# Reading a nanobody interface, residue by residue

The starting design is a 112-residue nanobody set against a citrate-binding protein-like sequence from Prunus, possibly a single domain. Its CDR1 loop meets the target from Tyr123 to Asn127. CDR2 and framework Trp47 lie against the target's Pro52 loop, while CDR3 reaches the target's His53, Met58, Arg60 and His126. All structures and binding outcomes here are computer predictions, with nothing measured.

Target: MINGPDSQIINSSYLLQGYNYSSGVWEFEAYGYVPYGTSSVCIMQVFGASAPHATTLMLRVYNGSLMYYTGPVLVPNIYDKWFKLNVIHDVDAAKLKVFIDGSLKLEADGRGGTSHAFKCGVYAQHNDSFYMESRWKHIQVLRK

Starting nanobody: EVQLVESGGGLVQAGGSLRLSCVASGIILELHNLAWYRQPPGNERDWVATIYRTKTSYADSVKGRFTVSRDNAKNTLYLQMNSLEPEDTATYYCWDEFLDIWGQGTLVTVSS

This is the structural model for those sequences.
């Protein structure tokens, strides 16, 4: 999922994968949308970490709340509206920043690893949802 | 509700083998990053092994003796432990990294 078409709709347990990187400062920028009813899913992640972890970042939706893994809550209700997402990963400093609509919502530590990728979509975290969907447009991966 | 339940621990002589199981409910284990940890008496939990999809990783102290695997049809994570040593004595836990959820543990005692 590199500078692709204007929009994408993902409605099954699947994450689009972007360019692999191993060092430097990288940014994922996109507009995301989560319809009401989608819950218990990861909608965006930074893949890659040192064992025993698999991911350096997960942004999940639980009952409309956008969350870092299972907490903290970054945005209490993101249903049924487009939001601008910016995720900055400074690999060498082991730091991440998450912005929603231009506001800083999270600063987190990296988790190591030798290769990373930005991913977005819907990826079920529980088996209690038969309906899941996310929409993405203007997806860009930027090297700084 | 998501639950992880370990079983298969017990008393075994040095050089012996055991297979531990971790049965999951509320998730599809195939889609998750899963690990075994162990806590020796009076010590911290130590990482043992991890499985994600088809990729496995092991702590140096268990490489070649322990094998982590998953049965997708049974939604069950396994740890095959061979050539057991007294230093392997611990309570063994399974862990779902994606949800940060632990089982209650199963005790393994390796006698000399």
């Amino acid at each position: 999922m590199i500078n692709g078409p204007d929009s994408q709709i993902i409605n099954s347990s699947y994450l689009l994968q972007g360019y692999n990187y191993s060092s430097g400062v990288w940014e994922f920028e996109a507009y995301g949308y989560v319809p009401y009813g989608t819950s218990s899913v990861c909608i965006m992640q930074v893949f890659g970490a040192s064992a025993p972890h698999a991911t350096t970042l997960m942004l999940r939706v639980y009952n409309g709340s956008l969350m870092y893994y299972t907490g903290p809550v970054l945005v209490p209700n993101i249903y049924d509206k487009w939001f601008k997402l910016n995720v900055i990963h400074d690999v060498d400093a082991a730091k991440l920043k998450v912005f929603i609509d231009g506001s800083l919502k999270l600063e987190a530590d990296g988790r190591g690893g030798t290769s990373h990728a930005f991913k977005c979509g819907v990826y079920a975290q529980h088996n209690d949802s038969f309906y899941m969907e996310s929409r993405w447009k203007h997806i860009q991966v930027l090297r700084k | 509700e998501v639950q992880l339940v370990e079983s298969g621990g017990g008393l075994v002589q040095a050089g012996g083998s055991l297979r531990l199981s971790c049965v999951a409910s509320g998730i599809i284990l195939e889609l998750h990053n899963l690990a075994w940890y162990r806590q020796p008496p009076g010590n911290e939990r130590d990482w043992v092994a991890t499985i994600y999809r088809t990729k496995t990783s092991y702590a140096d102290s268990v490489k070649g003796r322990f094998t982590v695997s998953r049965d997708n049809a049974k939604n069950t994570l396994y740890l095959q432990m061979n050539s057991l040593e007294p230093e392997d004595t611990a309570t063994y836990y399974c862990w779902d990294e994606f949800l940060d959820i632990w089982g209650q543990g199963t005790l393994v005692t390796v006698s000399s």

Numbering is sequential along each chain, without an antibody scheme. Each mutant is built from, and compared with, the running best.

## Around the target's Pro52 and Asn127

Problem: Ile28 in CDR1 grazes the target's Asn127. Glu97 in CDR3 hydrogen-bonds to the target's His53 and forms a salt bridge with Arg111. What follows from changing isoleucine 28 to lysine and glutamate 97 to aspartate?

Solution: The modelled interface improves greatly, and both substitutions carry forward. Lys28's backbone hydrogen-bonds to Asn127. Asp97 keeps His53 and trades the salt bridge for a bond to the target's Ala54 backbone. The shorter acid may fit this loop better, though either substitution could be responsible.

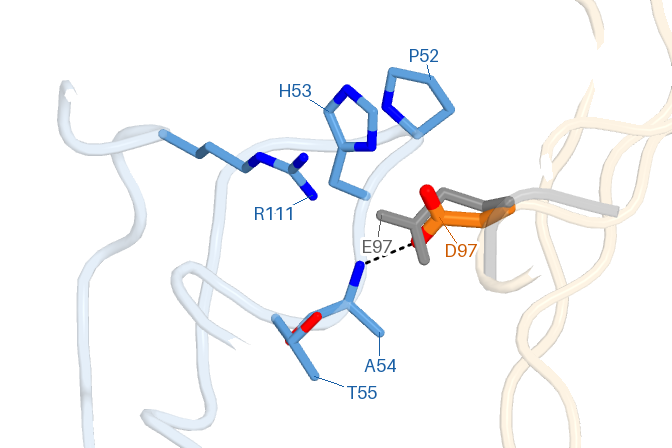
Glutamate 97 to aspartate near the target's His53, Ala54 and Arg111, with the old side chain gray, the new orange and target residues blue. Only one of the repeated predictions is pictured each time, with dashes for its possible hydrogen bonds; the description keeps to bonds found in a majority of the models.

Problem: In CDR1, Glu30 has no steady contact and His32 rests on the target's Gln125. What happens on changing glutamate 30 to tyrosine and histidine 32 to phenylalanine?

Solution: Predicted affinity decreases sharply. No reliable pose emerges, so contacts cannot show which new ring is responsible.

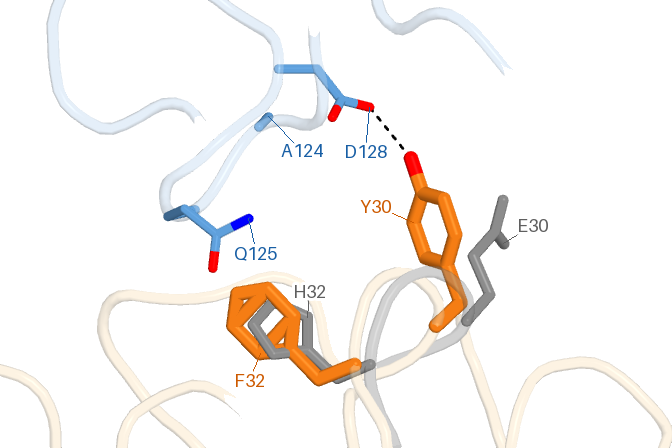
Glutamate 30 to tyrosine and histidine 32 to phenylalanine, with the target's Ala124, Gln125 and Asp128.

Problem: Asn33 in CDR1 hydrogen-bonds to the target's Pro52 backbone and touches Ala54; Trp95 in CDR3 lies against Pro52 and His53. How do asparagine 33 to tryptophan and tryptophan 95 to tyrosine fare?

Solution: The mutant comes out far behind in the prediction, its placement uncertain. A bulky ring at 33 may crowd the loop, while tyrosine offers the proline less surface.

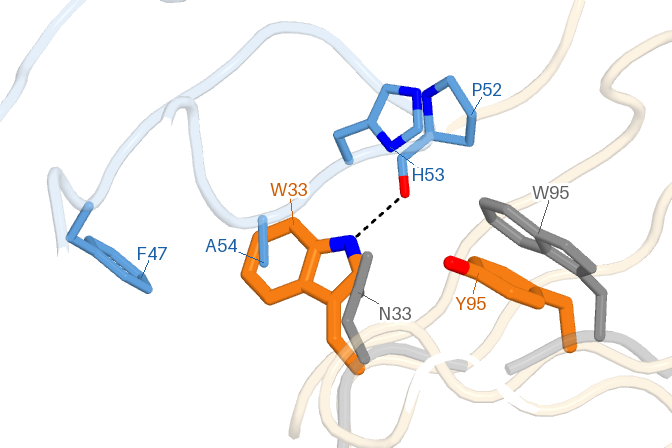
Asparagine 33 to tryptophan and tryptophan 95 to tyrosine, with the target's Phe47, Pro52, His53 and Ala54.

Problem: Tyr52 in CDR2 touches the target's Phe47 and Ala54 and hydrogen-bonds to Tyr123. Asp97 holds the target's His53 and Ala54. What of tyrosine 52 to methionine with aspartate 97 to threonine?

Solution: The pair is computed to be very unfavorable, without a dependable pose. Losing the ring, the negative charge or both could explain it.

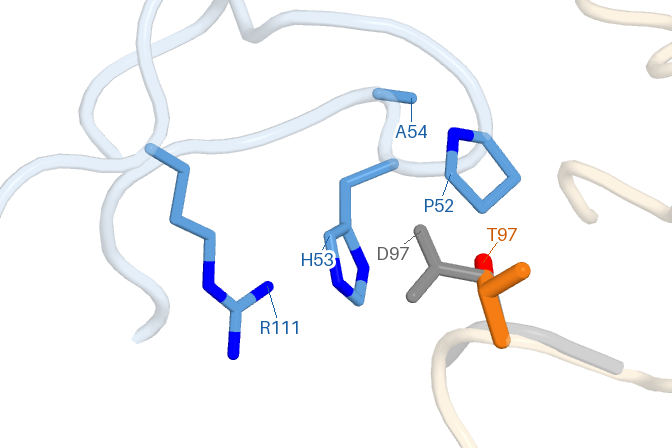
Aspartate 97 to threonine, overlaid on the earlier pose, near the target's His53, Ala54 and Arg111.

Problem: In CDR1, Gly26 shares a backbone hydrogen bond with the target's Asn127, and Ala35 brushes Pro52. What do glycine 26 to serine and alanine 35 to serine do?

Solution: The modelled interface deteriorates. Both contacts survive, but the binder's His32 slips off the target's Gln125, perhaps because glycine's flexibility helps position CDR1.

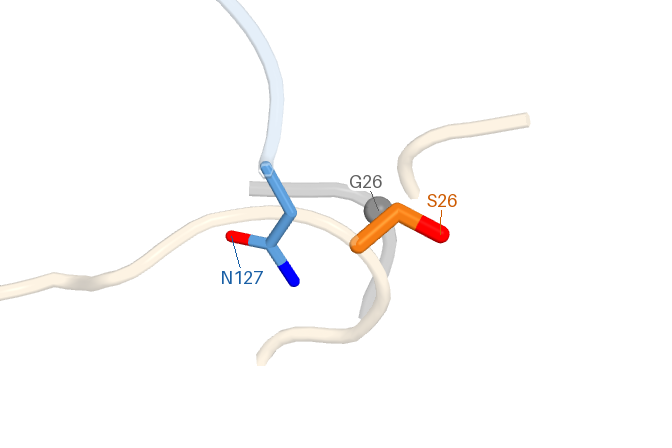
Glycine 26 to serine beside the target's Asn127.

## CDR3 against the target's Met58 and Arg60

Problem: Ile27 in CDR1 skims the target's Gln125 to Asn127. Phe98 nestles among the target's Ala54, Thr55, Met58 and Tyr123, its backbone bonded to Arg60. What results from isoleucine 27 to threonine and phenylalanine 98 to histidine?

Solution: Predicted affinity decreases steeply, and the pose is unresolved. Both substitutions add polarity, which probably suits the largely nonpolar surroundings of 98 poorly.

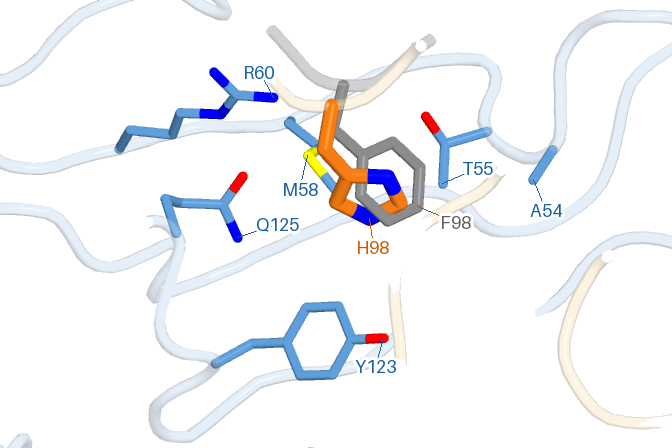
Phenylalanine 98 to histidine, overlaid on the earlier pose, near the target's Met58, Arg60 and Tyr123.

Problem: Thr50 in CDR2 touches the target's Pro52, and Phe98 sits against its Met58. How does the interface respond to threonine 50 to lysine and phenylalanine 98 to tryptophan?

Solution: It deteriorates badly in the model, leaving no trustworthy pose. Both side chains grow, so crowding is plausible, as is the cost of burying lysine's charge.

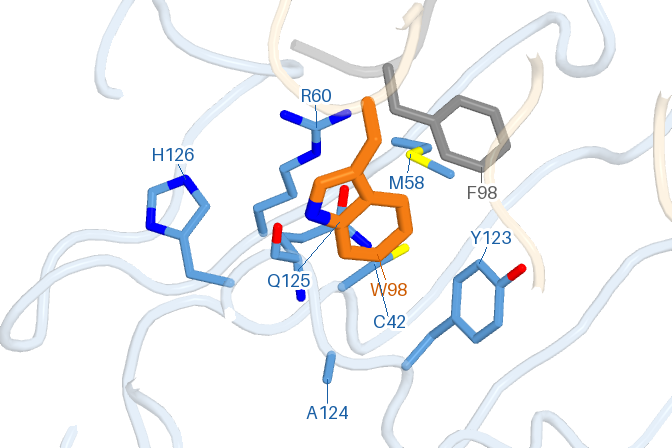
Phenylalanine 98 to tryptophan, overlaid on the earlier pose, near the target's Met58, Arg60 and Tyr123.

Problem: Leu29 in CDR1 makes no lasting contact, while Leu99 in CDR3 leans on the target's His126. What comes of leucine 29 to isoleucine and leucine 99 to aspartate?

Solution: Predicted affinity increases, making this mutant the running best. Asp99 forms a salt bridge with the target's Arg60, hydrogen-bonds to His126 and touches Thr70. Ile29 still touches nothing, so the acid is the likelier cause, although contacts elsewhere also shift.

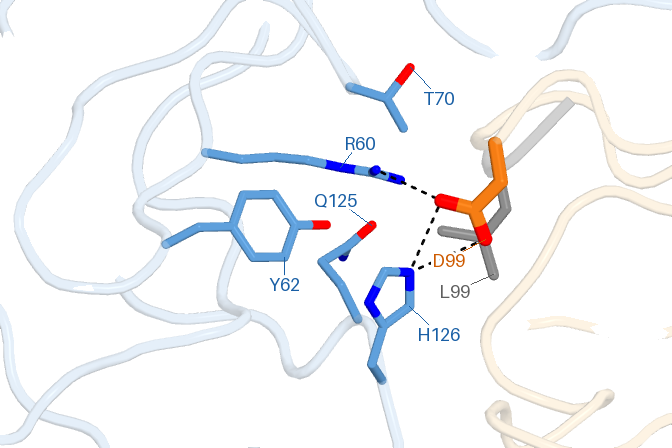
Leucine 99 to aspartate, with the target's Arg60, Thr70 and His126.

Problem: The binder's Tyr52 covers the target's Phe47 and Ala54, and Phe98 covers Ala54, Thr55 and Met58. What is the effect of tyrosine 52 to arginine and phenylalanine 98 to glutamine?

Solution: This mutant falls far behind in the prediction and finds no convincing placement. Flexible polar chains probably cannot replace two rings on these nonpolar surfaces.

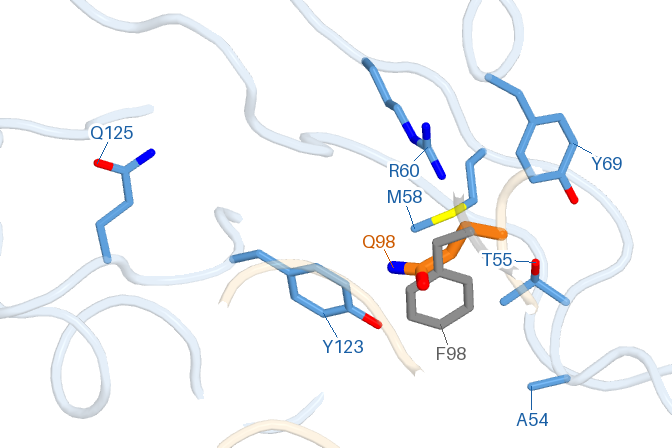
Phenylalanine 98 to glutamine, with the target's Ala54, Thr55 and Met58.

Problem: Thr50 now only brushes the target's Pro52, and Phe98 remains against its Met58. How do threonine 50 to serine and phenylalanine 98 to tyrosine compare?

Solution: They are computed to be strongly unfavorable, yet both positions keep their contacts. The added hydroxyl at 98 may be costly to bury, but the contacts leave the loss unexplained.

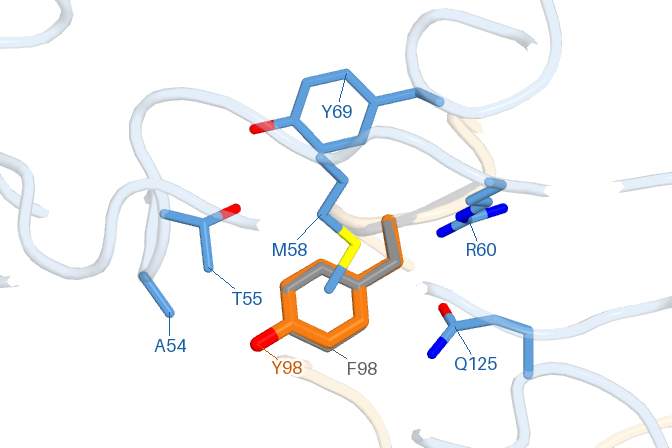
Phenylalanine 98 to tyrosine, with the target's Ala54, Thr55, Met58 and Arg60.

Problem: Asp97 currently engages the target's His53, Ala54 and Arg111, next to Phe98 on the target's Met58. What follows from aspartate 97 to glutamate and phenylalanine 98 to tyrosine?

Solution: The modelled interface deteriorates severely, with no clear pose. Lengthening two adjacent side chains may overfill the site.

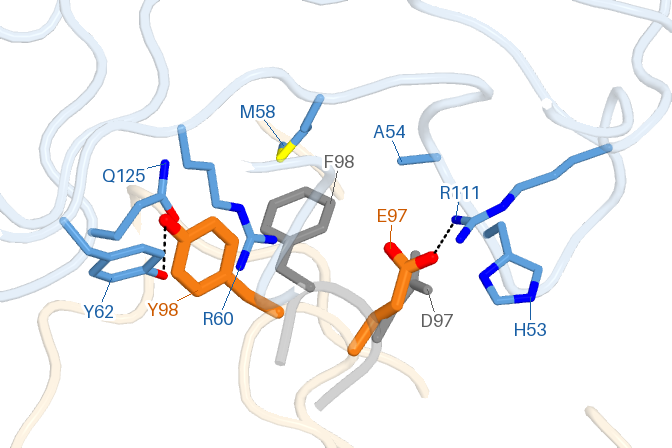
Aspartate 97 to glutamate and phenylalanine 98 to tyrosine, with the target's His53, Met58 and Arg111.

Problem: Arg53 in CDR2 lies near the target's like-charged Lys119, and Asp99 binds its Arg60 and His126. What happens with arginine 53 to glycine and aspartate 99 to phenylalanine?

Solution: Predicted affinity decreases greatly. Gly53 has no steady partner, and Phe99 touches the target's Thr70 and Gln125 but loses both polar bonds. That loss may outweigh any relief from repulsion.

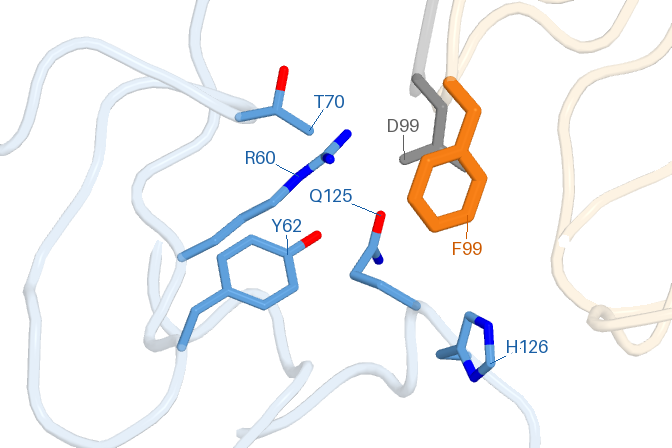
Aspartate 99 to phenylalanine, with the target's Arg60, Thr70, Gln125 and His126.

## The rim from the target's Ala124 to His126

Problem: Leu31 in CDR1 rests on the target's Ala124, while Asp99 pairs with its Arg60 and His126. What do leucine 31 to isoleucine and aspartate 99 to histidine bring?

Solution: The mutant comes out far behind in the prediction, lacking a reliable pose. Histidine cannot supply a negative charge, though isoleucine's branching may also matter.

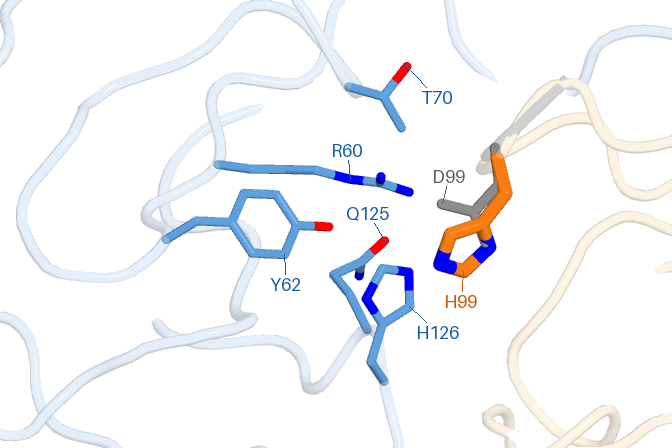
Aspartate 99 to histidine, overlaid on the earlier pose, near the target's Arg60, Thr70 and His126.

Problem: Leu31 touches the target's Ala124, and His32 now hydrogen-bonds to its Gln125 backbone. What results from leucine 31 to tryptophan and histidine 32 to phenylalanine?

Solution: The modelled interface improves, and both substitutions join the running best. Phe32 spreads across the target's Ala124, Gln125 and His126, whereas Trp31 only grazes Ala124. Broader packing may compensate for lost bonds, including Asp97's to the target's Arg111. Phe32 fared poorly alongside Tyr30, so that earlier loss may reflect the tyrosine or the different background.

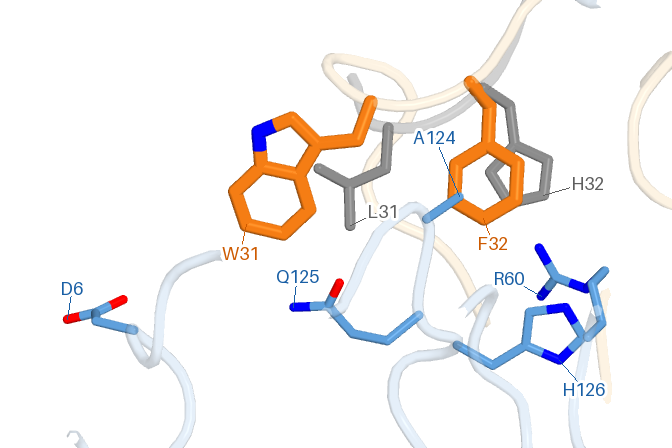
Leucine 31 to tryptophan and histidine 32 to phenylalanine, with the target's Ala124, Gln125 and His126.

Problem: Asp97 hydrogen-bonds to the target's His53, and Phe98 contacts its Ala54, Thr55, Met58 and Ala124. What of aspartate 97 to asparagine with phenylalanine 98 to tyrosine?

Solution: The pair is computed to be highly unfavorable, and the pose changes. Asn97 moves to the target's Arg60 and Tyr123 to Gln125, and Tyr98 to its Thr70 and His126. The original residues probably anchor CDR3 together.

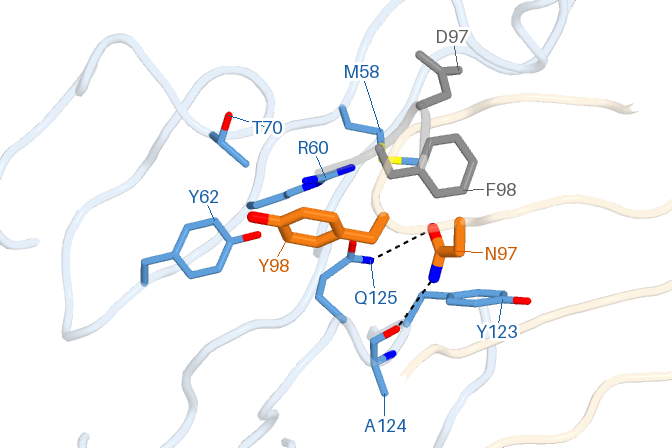
Aspartate 97 to asparagine and phenylalanine 98 to tyrosine, with the target's Arg60, Thr70 and Tyr123.

## The two flanking loops

Problem: Ile27 lies on the target's His126, and Thr50 on its Pro52. How do isoleucine 27 to proline and threonine 50 to glutamine fare?

Solution: Predicted affinity decreases markedly. Both contacts persist, and Gln50 adds a bond to Pro52's backbone, but Gly26 loses the target's Asn127. Proline may distort CDR1, or glutamine may displace the binder.

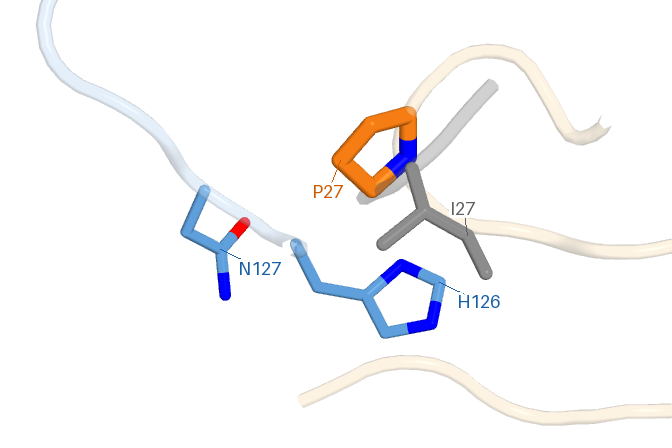
Isoleucine 27 to proline, with the target's His126 and Asn127.

Problem: Thr56 in CDR2 has no steady contact, and Asp97 holds the target's His53. What follows from threonine 56 to leucine and aspartate 97 to glutamate?

Solution: The mutant comes out behind in the prediction. Glu97 keeps His53 and forms a salt bridge with the target's Arg111, but the binder's Trp95 loses His53. Leu56 makes no contact, suggesting that the longer acid disturbs nearby packing.

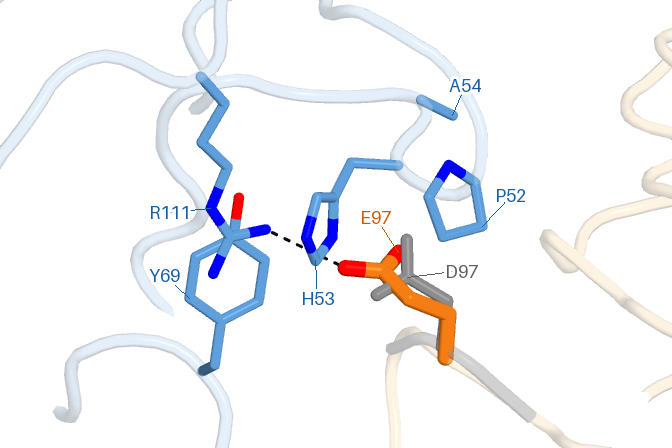
Aspartate 97 to glutamate, with the target's Pro52, His53 and Arg111.

## What this target wants

The best design overall carries Lys28, Ile29, Trp31, Phe32, Asp97 and Asp99. Its modelled interface is confident and far ahead of the starting one.

Final nanobody: EVQLVESGGGLVQAGGSLRLSCVASGIKIEWFNLAWYRQPPGNERDWVATIYRTKTSYADSVKGRFTVSRDNAKNTLYLQMNSLEPEDTATYYCWDDFDDIWGQGTLVTVSS

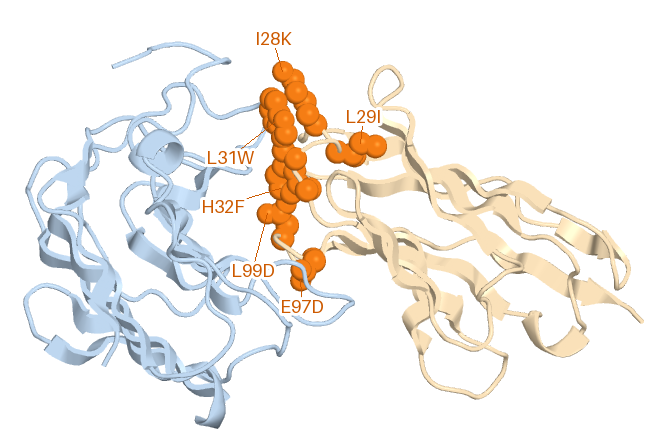
The final complex, target pale blue and binder pale orange, with side chains that differ from the start as orange spheres.

Because substitutions came in pairs, preferences at single positions remain inferences. The predictions favor aromatic binder residues, Trp47, Tyr52 and Trp95, around the target's Pro52 loop, with compact Asn33 and Thr50 alongside. In CDR3 they favor a short acid at 97 for the target's His53, phenylalanine at 98 against Met58, and aspartate at 99 beside His126 and Arg60, although the final model retains only its His126 contacts. In CDR1 they favor Gly26 bonding to the target's Asn127, Ile27 on His126, and Phe32, accompanied by Trp31, along Ala124 to His126.

The predictions argue against replacing Phe98, even with another aromatic, removing either CDR3 acid, or putting long side chains at 50. An extra salt bridge or hydrogen bond is no assurance of a predicted gain when the surrounding packing suffers.